User: The target is a DUF3939 domain-containing protein from Bacillaceae.

Target sequence: MFWSKRKKKKKQYPFIDVTIQDVRNAVITFSDRLSKGVFTTILVNEDNSIDFEQLAHIIGGIPTKNFYMSKETFDIFEEEEKEIPATLDSVQRAVDGYVKQFKQPPIITFDPNFRVNYHVLMQEGFLDFRPDIPLYIHKDGMITHIKPSK

Starting nanobody: EVQLVESGGGLVQAGGSLRLFCAASGFTVSDYYMSWLRQAPGKRREWVALITDWGWIDYADSVKDRFTISRDNAKNTVSLQMNSLKPEDTAIYFCARGDGPRVRRFPNFAEYWGQGTQVTVSS

Modelled complex:
Amino acid sequence: MFWSKRKKKKKQYPFIDVTIQDVRNAVITFSDRLSKGVFTTILVNEDNSIDFEQLAHIIGGIPTKNFYMSKETFDIFEEEEKEIPATLDSVQRAVDGYVKQFKQPPIITFDPNFRVNYHVLMQEGFLDFRPDIPLYIHKDGMITHIKPSK
Amino acid sequence: EVQLVESGGGLVQAGGSLRLFCAASGFTVSDYYMSWLRQAPGKRREWVALITDWGWIDYADSVKDRFTISRDNAKNTVSLQMNSLKPEDTAIYFCARGDGPRVRRFPNFAEYWGQGTQVTVSS
């Protein structure tokens, strides 16, 4: 069989302005097209930035702003909050490990907002630093940086 | 070896009720996050309800207060009681086992699910 080699076509996607909701929708569409067992985290770079080269054909362009995603909670953030995804990743892994071992969530006792108890996570060896933001545990065991409302 | 078998589906009029059952074999349901997922024709699979291995429960907003997930450890089953059914609840319903909360955001994180049971709600 004979393969014809051609030069790569020029990049055909313009730079565009998009909302965070546009990015969320594109990530969902991308995830729907993945094979079973292939996770959406393939979109996430080491610094938690989203790889828009992989999303350009869905969004119709390359966003002019950077967006960042937690590999563990899939929350998406703009530049101003770019440090939060890495903290979410570390703490969610710690929470998951703690729950697997102790069969209860690591929450601060009597806290009505289900705040993550960093002390017990560190004491039990699941987390090796103390986050400087509060995090909360949803009913499904996923953490959030958003304080729950009553 | 892991198997999930859904049952209890059927045809029901709007406003009616059904109870779905999920029989699990090859593992203990209380050791895992267990979920109900559903897929309507032409739509993507969506998460419906979850029970964690420590007993916390959550629901999709669209079914909250109408559906109840429960677990019977003696029978190794998970159930979904569905009340006040609407035509938009028409779907194939799947019982799923996951290793954490991620199935809520992306059903692809479910490692195992059954063949599903059809629920059809007529107007």
């Amino acid at each position: 069989m004979f393969w014809s080699k051609r030069k790569k076509k020029k990049k055909q996607y313009p730079f565009i302005d998009v909302t965070i909701q546009d990015v969320r929708n594109a990530v969902i569409t991308f995830s729907d097209r993945l094979s079973k067992g292939v996770f959406t985290t393939i979109l996430v770079n080491e610094d938690n930035s989203i790889d828009f080269e992989q999303l350009a054909h869905i969004i119709g362009g390359i966003p002019t702003k950077n967006f960042y995603m937690s590999k563990e909670t899939f929350d998406i953030f703009e530049e101003e909050e770019k440090e939060i995804p890495a903290t979410l990743d570390s703490v969610q892994r710690a929470v998951d490990g703690y729950v697997k071992q102790f069969k209860q969530p690591p929450i601060i006792t009597f806290d009505p907002n289900f705040r993550v108890n960093y002390h017990v996570l560190m004491q039990e060896g699941f987390l090796d630093f103390r986050p400087d933001i509060p995090l909360y545990i949803h009913k499904d065991g996923m953490i959030t940086h958003i304080k729950p409302s009553k | 070896e892991v198997q999930l078998v859904e049952s209890g589906g059927g045809l029901v009029q709007a406003g009616g009720s059904l109870r779905l059952f999920c029989a699990a074999s090859g593992f203990t349901v209380s050791d895992y996050y267990m979920s109900w997922l559903r897929q309507a024709p032409g739509k993507r699979r969506e998460w419906v309800a979850l029970i964690t291995d420590w007993g916390w429960i959550d629901y999709a907003d669209s079914v909250k207060d109408r559906f109840t997930i429960s677990r019977d450890n003696a029978k190794n089953t998970v159930s979904l009681q569905m009340n006040s059914l609407k035509p938009e609840d028409t779907a194939i319903y799947f019982c799923a086992r996951g290793d954490g909360p991620r199935v809520r955001r992306f059903p692809n994180f479910a490692e195992y699910w059954g063949q599903g049971t059809q629920v059809t709600v007529s107007s």

Advisor: All structures and binding effects here are computed, not measured.

User: With each chain numbered sequentially, the binder's Arg102, in CDR3, forms salt bridges with target Glu72 and Asp96, and its Phe106 rests against target Ile28, Ser31, Thr40 and Phe74. Is R102L + F106Y predicted to harm binding?

Advisor: Yes, it is predicted to be harmful, so the start remains the baseline. Leu102 stays in contact but cannot form salt bridges, and Tyr106 keeps only target Phe74. Either loss could be responsible.

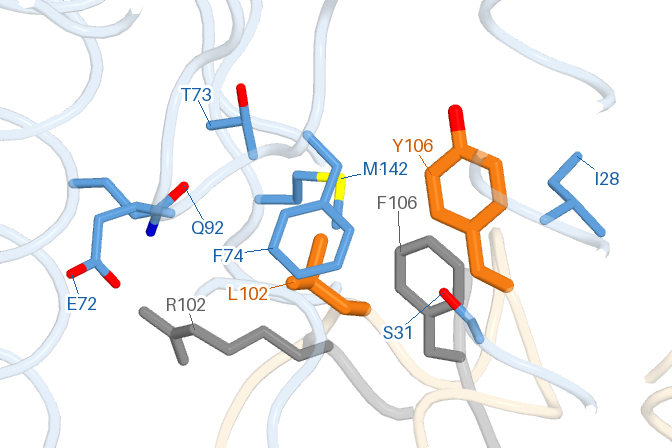
R102L + F106Y near target Ile28, Glu72 and Phe74, with old side chains gray, new ones orange and target residues blue. The close-ups each come from a single predicted structure, whose polar contacts are dashed; the text goes by what most predictions agree on, which may be fewer bonds.

User: With R102Y alone replacing that salt-bridging arginine, does predicted binding go down?

Advisor: Yes, it goes down in the model. Tyr102 hydrogen-bonds to target Glu72 and still touches Phe74 and Met142, but the salt bridges are gone. This acidic patch probably prefers a positive charge.

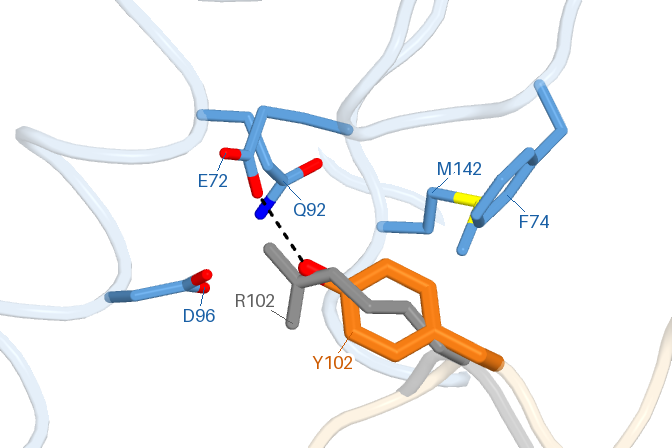
R102Y beside target Glu72, Phe74, Asp96 and Met142.

User: The binder's Trp56, in CDR2, lies against target Pro105, Phe114 and Lys139. Does W56Q + R102Y show enhanced predicted affinity over the baseline?

Advisor: No, predicted affinity is greatly diminished. The model cannot place this design reliably, so its contacts are unknown. Since R102Y alone costs less, removing the broad tryptophan ring probably adds to the damage.

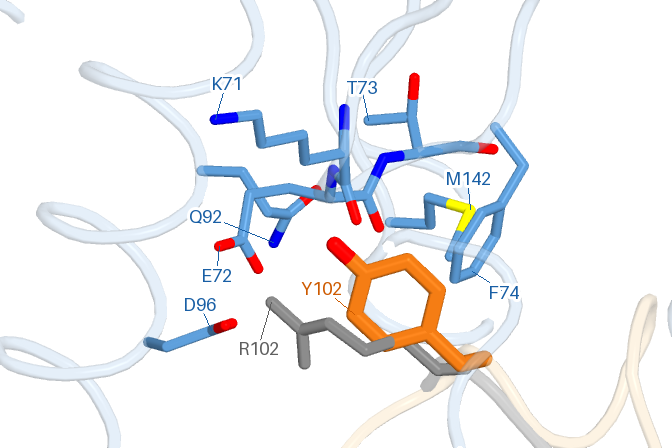
R102Y, laid onto the earlier pose, near target Glu72, Phe74 and Asp96.

User: Thr52 in CDR2 touches target Asp140, and Asn108 in CDR3 hydrogen-bonds to the backbone of target Ser31. Is T52Y + N108S expected to hurt binding?

Advisor: Yes, it is expected to hurt badly, and no dependable arrangement of the complex emerges. Tyrosine may crowd the target's Asp140 loop, or serine may fall short of its partner, but both are guesses.

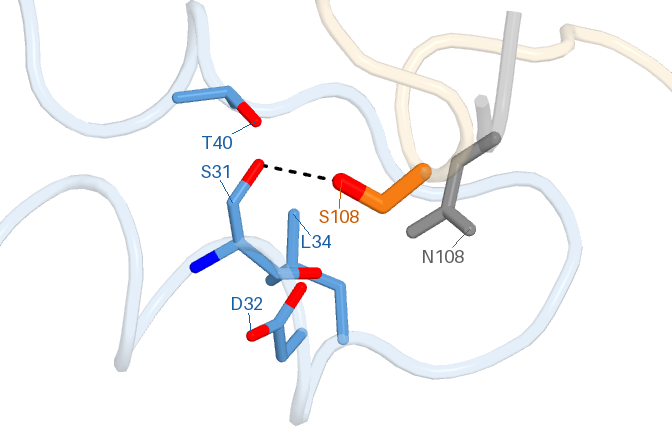
N108S near target Ser31, Asp32 and Thr40.

User: Pro101 in CDR3 sits against target Asp140, Gly141 and Met142. How does P101G affect the computed favourability of binding?

Advisor: It goes up in the prediction, and this design becomes the baseline. Gly101 only grazes target Asp140 and Met142, while binder Tyr33 gains target Gly141 and binder Trp56 gains target Ile137. Removing the rigid ring may let neighbouring residues settle more comfortably.

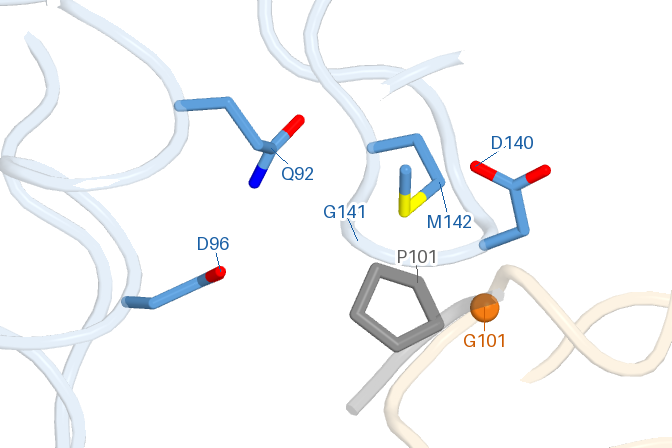
P101G beside target Asp140, Gly141 and Met142.

User: Asp53 in CDR2 now touches target Val99, and Arg104 in CDR3 forms a salt bridge with target Asp140. Is D53I + R104Y likely to be harmful in the model?

Advisor: Yes, the prediction is weaker binding. Ile53 adds contact with target Lys103, but Tyr104 merely brushes Asp140. The lost charge pair is a plausible cause, though neither change is tested alone.

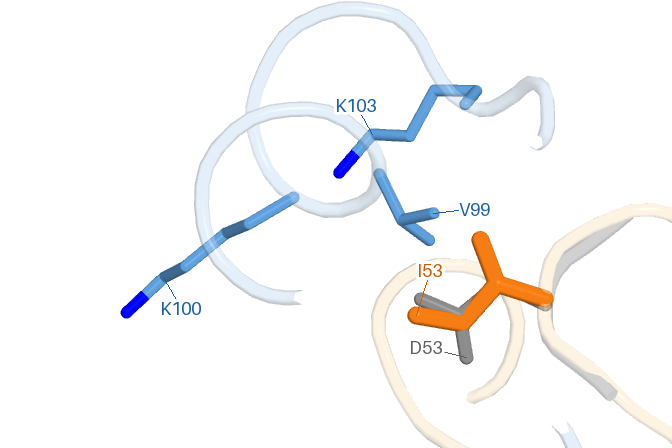
D53I near target Val99, Lys100 and Lys103.

User: D53V + E111R replaces the same aspartate along with CDR3's Glu111, which has no stable target contact. Is predicted affinity enhanced?

Advisor: Yes, it is computed to be enhanced, and both changes join the baseline. Val53 meets target Val99 and Lys103, and Arg111 lightly touches target Phe39. Valine may suit the nonpolar parts of that patch, but the charge reversal could also contribute.

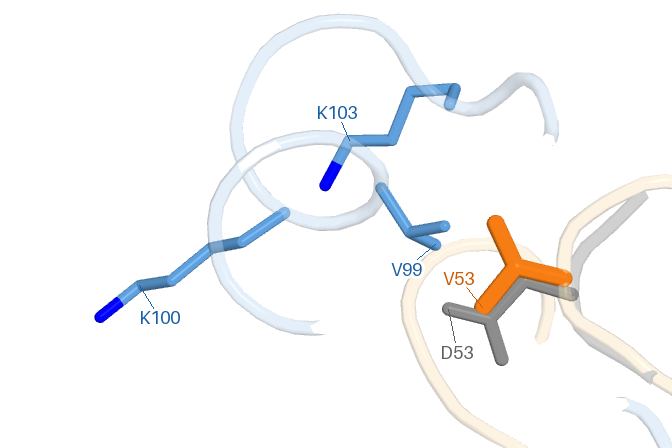
D53V near target Val99, Lys100 and Lys103.

User: Tyr33 in CDR1 touches target Gly141. Arg105 in CDR3 bonds to the target's Thr73 backbone, lies on Phe74 and pairs with Asp75. After Y33N + R105I, does modelled binding drop?

Advisor: No, it is predicted to stay about level, so the baseline stands. The binder shifts, with Asn33 hydrogen-bonding to the target's Asp140 backbone and Ile105 meeting target Met142. These gains may offset the arginine's lost interactions.

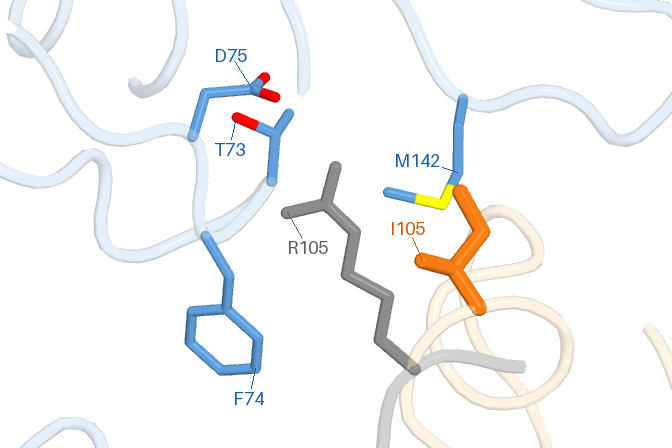
R105I among target Thr73, Phe74, Asp75 and Met142.

User: In CDR3, Asp99 has no consistent partner, while Phe109 sits against target Phe39 and Phe74. Does D99E + F109P hurt predicted binding?

Advisor: Yes, it hurts in the model. Glu99 brings its negative charge near target Asp96, and Pro109 retains only a glancing contact with target Phe39. Repulsion and lost aromatic packing are both plausible causes.

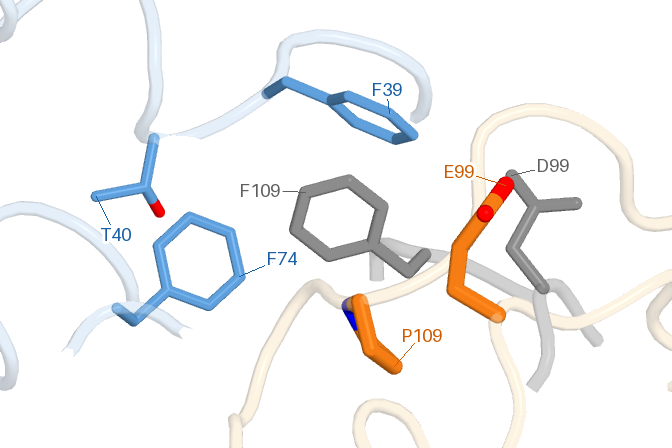
D99E + F109P with target Phe39, Thr40 and Phe74.

User: Binder Tyr33 touches target Gly141, and binder Phe106 touches target Ser31 and Phe74. How does Y33V + F106W affect the computed favourability of binding?

Advisor: It is essentially unaffected in the prediction, and neither change is kept. Val33 makes no lasting contact, while the larger Trp106 also reaches target Val27 and Ile28. The loss and gain may cancel.

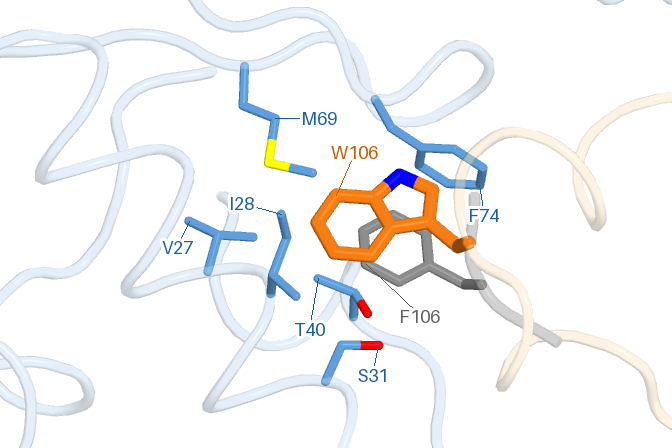
F106W near target Val27, Ile28, Ser31 and Phe74.

User: G101P + F106G removes that same phenylalanine ring and restores proline where glycine skims target Asp140 and Met142. Is it expected to be harmful?

Advisor: Yes, it is expected to be very harmful. The binder repositions, Pro101 moves onto target Asp96 and Val99, and Gly106 has no stable contact. Proline has already fared worse than glycine at 101, and losing the ring probably compounds that.

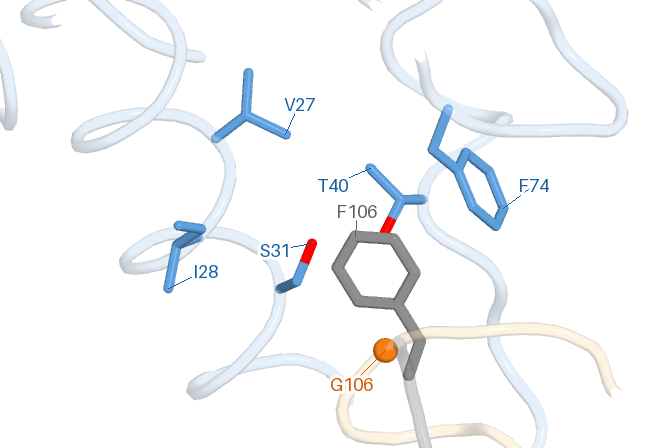
F106G near target Ile28, Ser31, Thr40 and Phe74.

User: Leu50 in CDR2 rests against target Asp140. After L50K, does predicted binding fall?

Advisor: Yes, it is predicted to fall, although Lys50 keeps that contact and adds a hydrogen bond to the Asp140 backbone. The contacts do not explain this; partly burying a charge may cost more than the bond returns.

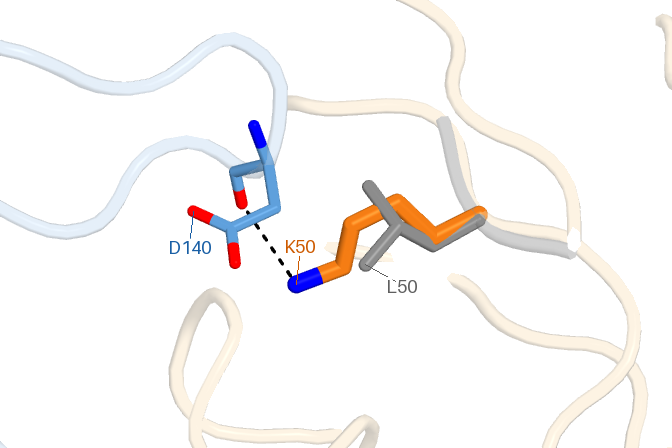
L50K beside target Asp140.

User: Binder Gly101 makes only faint contact with target Asp140 and Met142. Does G101T show enhanced affinity in the model?

Advisor: No, modelled affinity is diminished, even though Thr101 sits against target Gly141 and Met142. Threonine and proline both trail glycine, suggesting that small size or backbone freedom matters more here than side-chain contact.

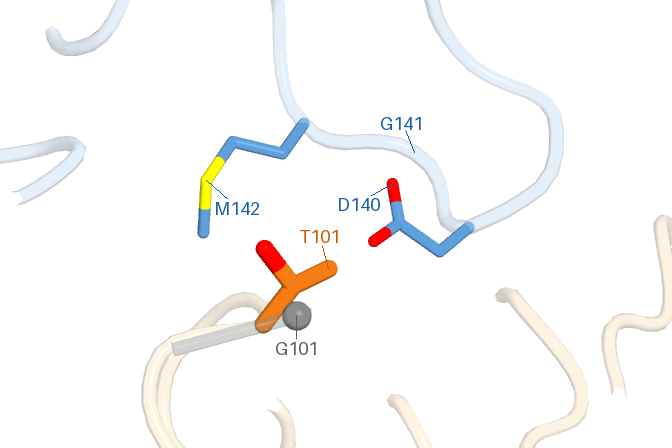
G101T beside target Asp140, Gly141 and Met142.

User: Binder Val53 touches target Val99 and Lys103. Is V53F predicted to hurt binding?

Advisor: Yes, predicted binding suffers. Phe53 keeps the same partners and contacts appear elsewhere, so the cause is unclear. The ring may simply fit less comfortably than a compact side chain.

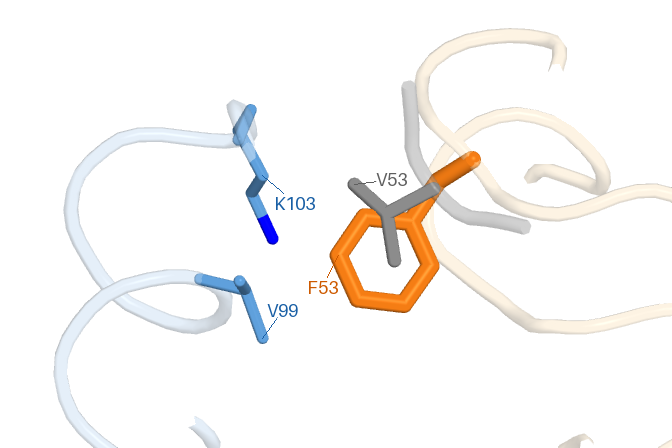
V53F beside target Val99 and Lys103.

User: Binder Tyr33 lies on target Gly141, and binder Asn108 now only grazes target Ser31 and Phe39. What does Y33N + N108Q do to the computed favourability of binding?

Advisor: It rises in the prediction, making this the baseline. Asn33 hydrogen-bonds to the target's Asp140 backbone, and Gln108 reaches target Ile28. The binder shifts, bringing its Asp31 and Tyr32 to target Lys100. Y33N also accompanies a shift when paired with R105I, but without a gain, so the benefit may depend on the longer glutamine or on keeping Arg105.

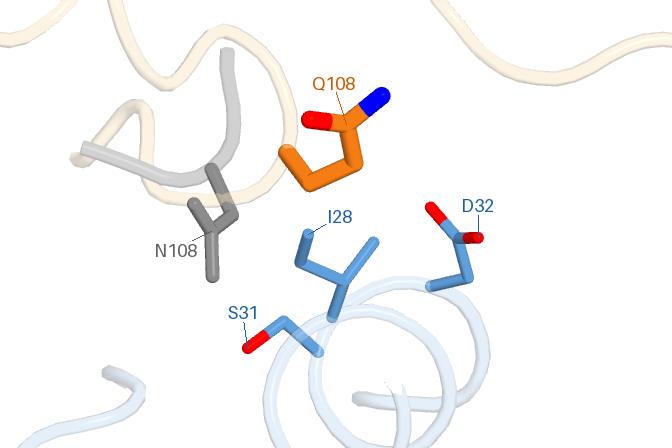
N108Q near target Ile28, Ser31 and Asp32, with the old binder laid onto the new pose.

User: Binder Asp99 now brushes target Asp96, and binder Gln108 rests on target Ile28. Does D99T + Q108D hurt modelled binding?

Advisor: Yes, it is predicted to hurt severely. Thr99 hardly reaches target Met142, and Asp108 trades Ile28 for a hydrogen bond to target Ser31. Binder Tyr32 loses its bond to target Lys100, and binder Gly100 its backbone bond to target Met142. Either change may unsettle the loops.

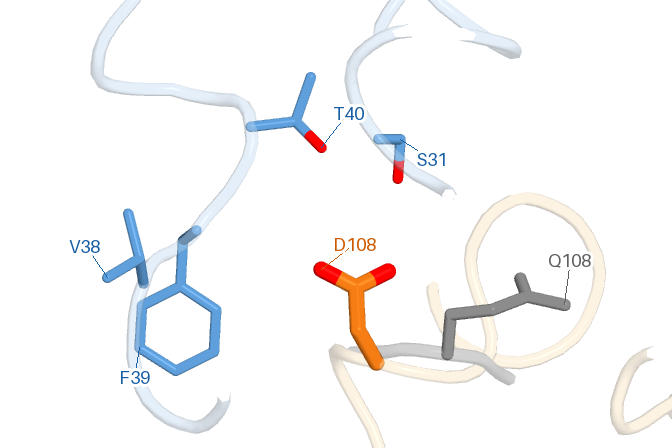
Q108D near target Ser31, Phe39 and Thr40, with the old binder laid onto the new pose.

User: Which design comes out best overall?

Advisor: The one carrying Y33N + D53V + P101G + N108Q + E111R. It is predicted to bind far better than the start, with a confidently modelled interface.

Its sequence: EVQLVESGGGLVQAGGSLRLFCAASGFTVSDYNMSWLRQAPGKRREWVALITVWGWIDYADSVKDRFTISRDNAKNTVSLQMNSLKPEDTAIYFCARGDGGRVRRFPQFARYWGQGTQVTVSS

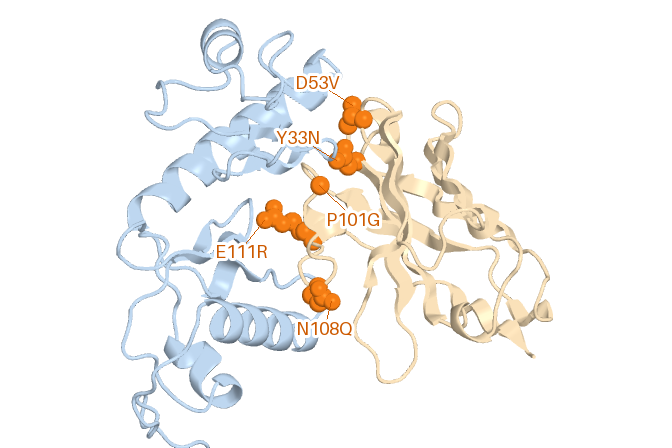
The whole final complex, with the target pale blue, the binder pale orange and side chains that differ from the start as orange spheres.

User: What does this target want from a binder?

Advisor: The predictions favour positive side chains facing its acidic residues. The clearest case is binder Arg102 against target Glu72 and Asp96, while binder Arg104 and Arg105 end up paired with target Asp140. They also favour aromatic rings at binder positions 106 and 109, around target Phe74, though that evidence comes from paired changes.

Along target Asp140 to Met142, the best design makes hydrogen bonds to the backbone through its Asn33, Gly100 and Gly101, with its Trp54 and Trp56 packed alongside. Glycine at 101 is the only gain traced to a single change. Binder Val53 against target Val99, Gln108 against target Ile28 and Arg111 against target Phe39 each arrive with a partner change.

The predictions argue against uncharged replacements at binder position 102, proline or threonine at 101, lysine at 50 and phenylalanine at 53. Less directly, they disfavour removing Arg104 or the rings at 56, 106 and 109, and both T52Y + N108S and D99T + Q108D fare very poorly. Added contacts alone do not guarantee better predicted binding.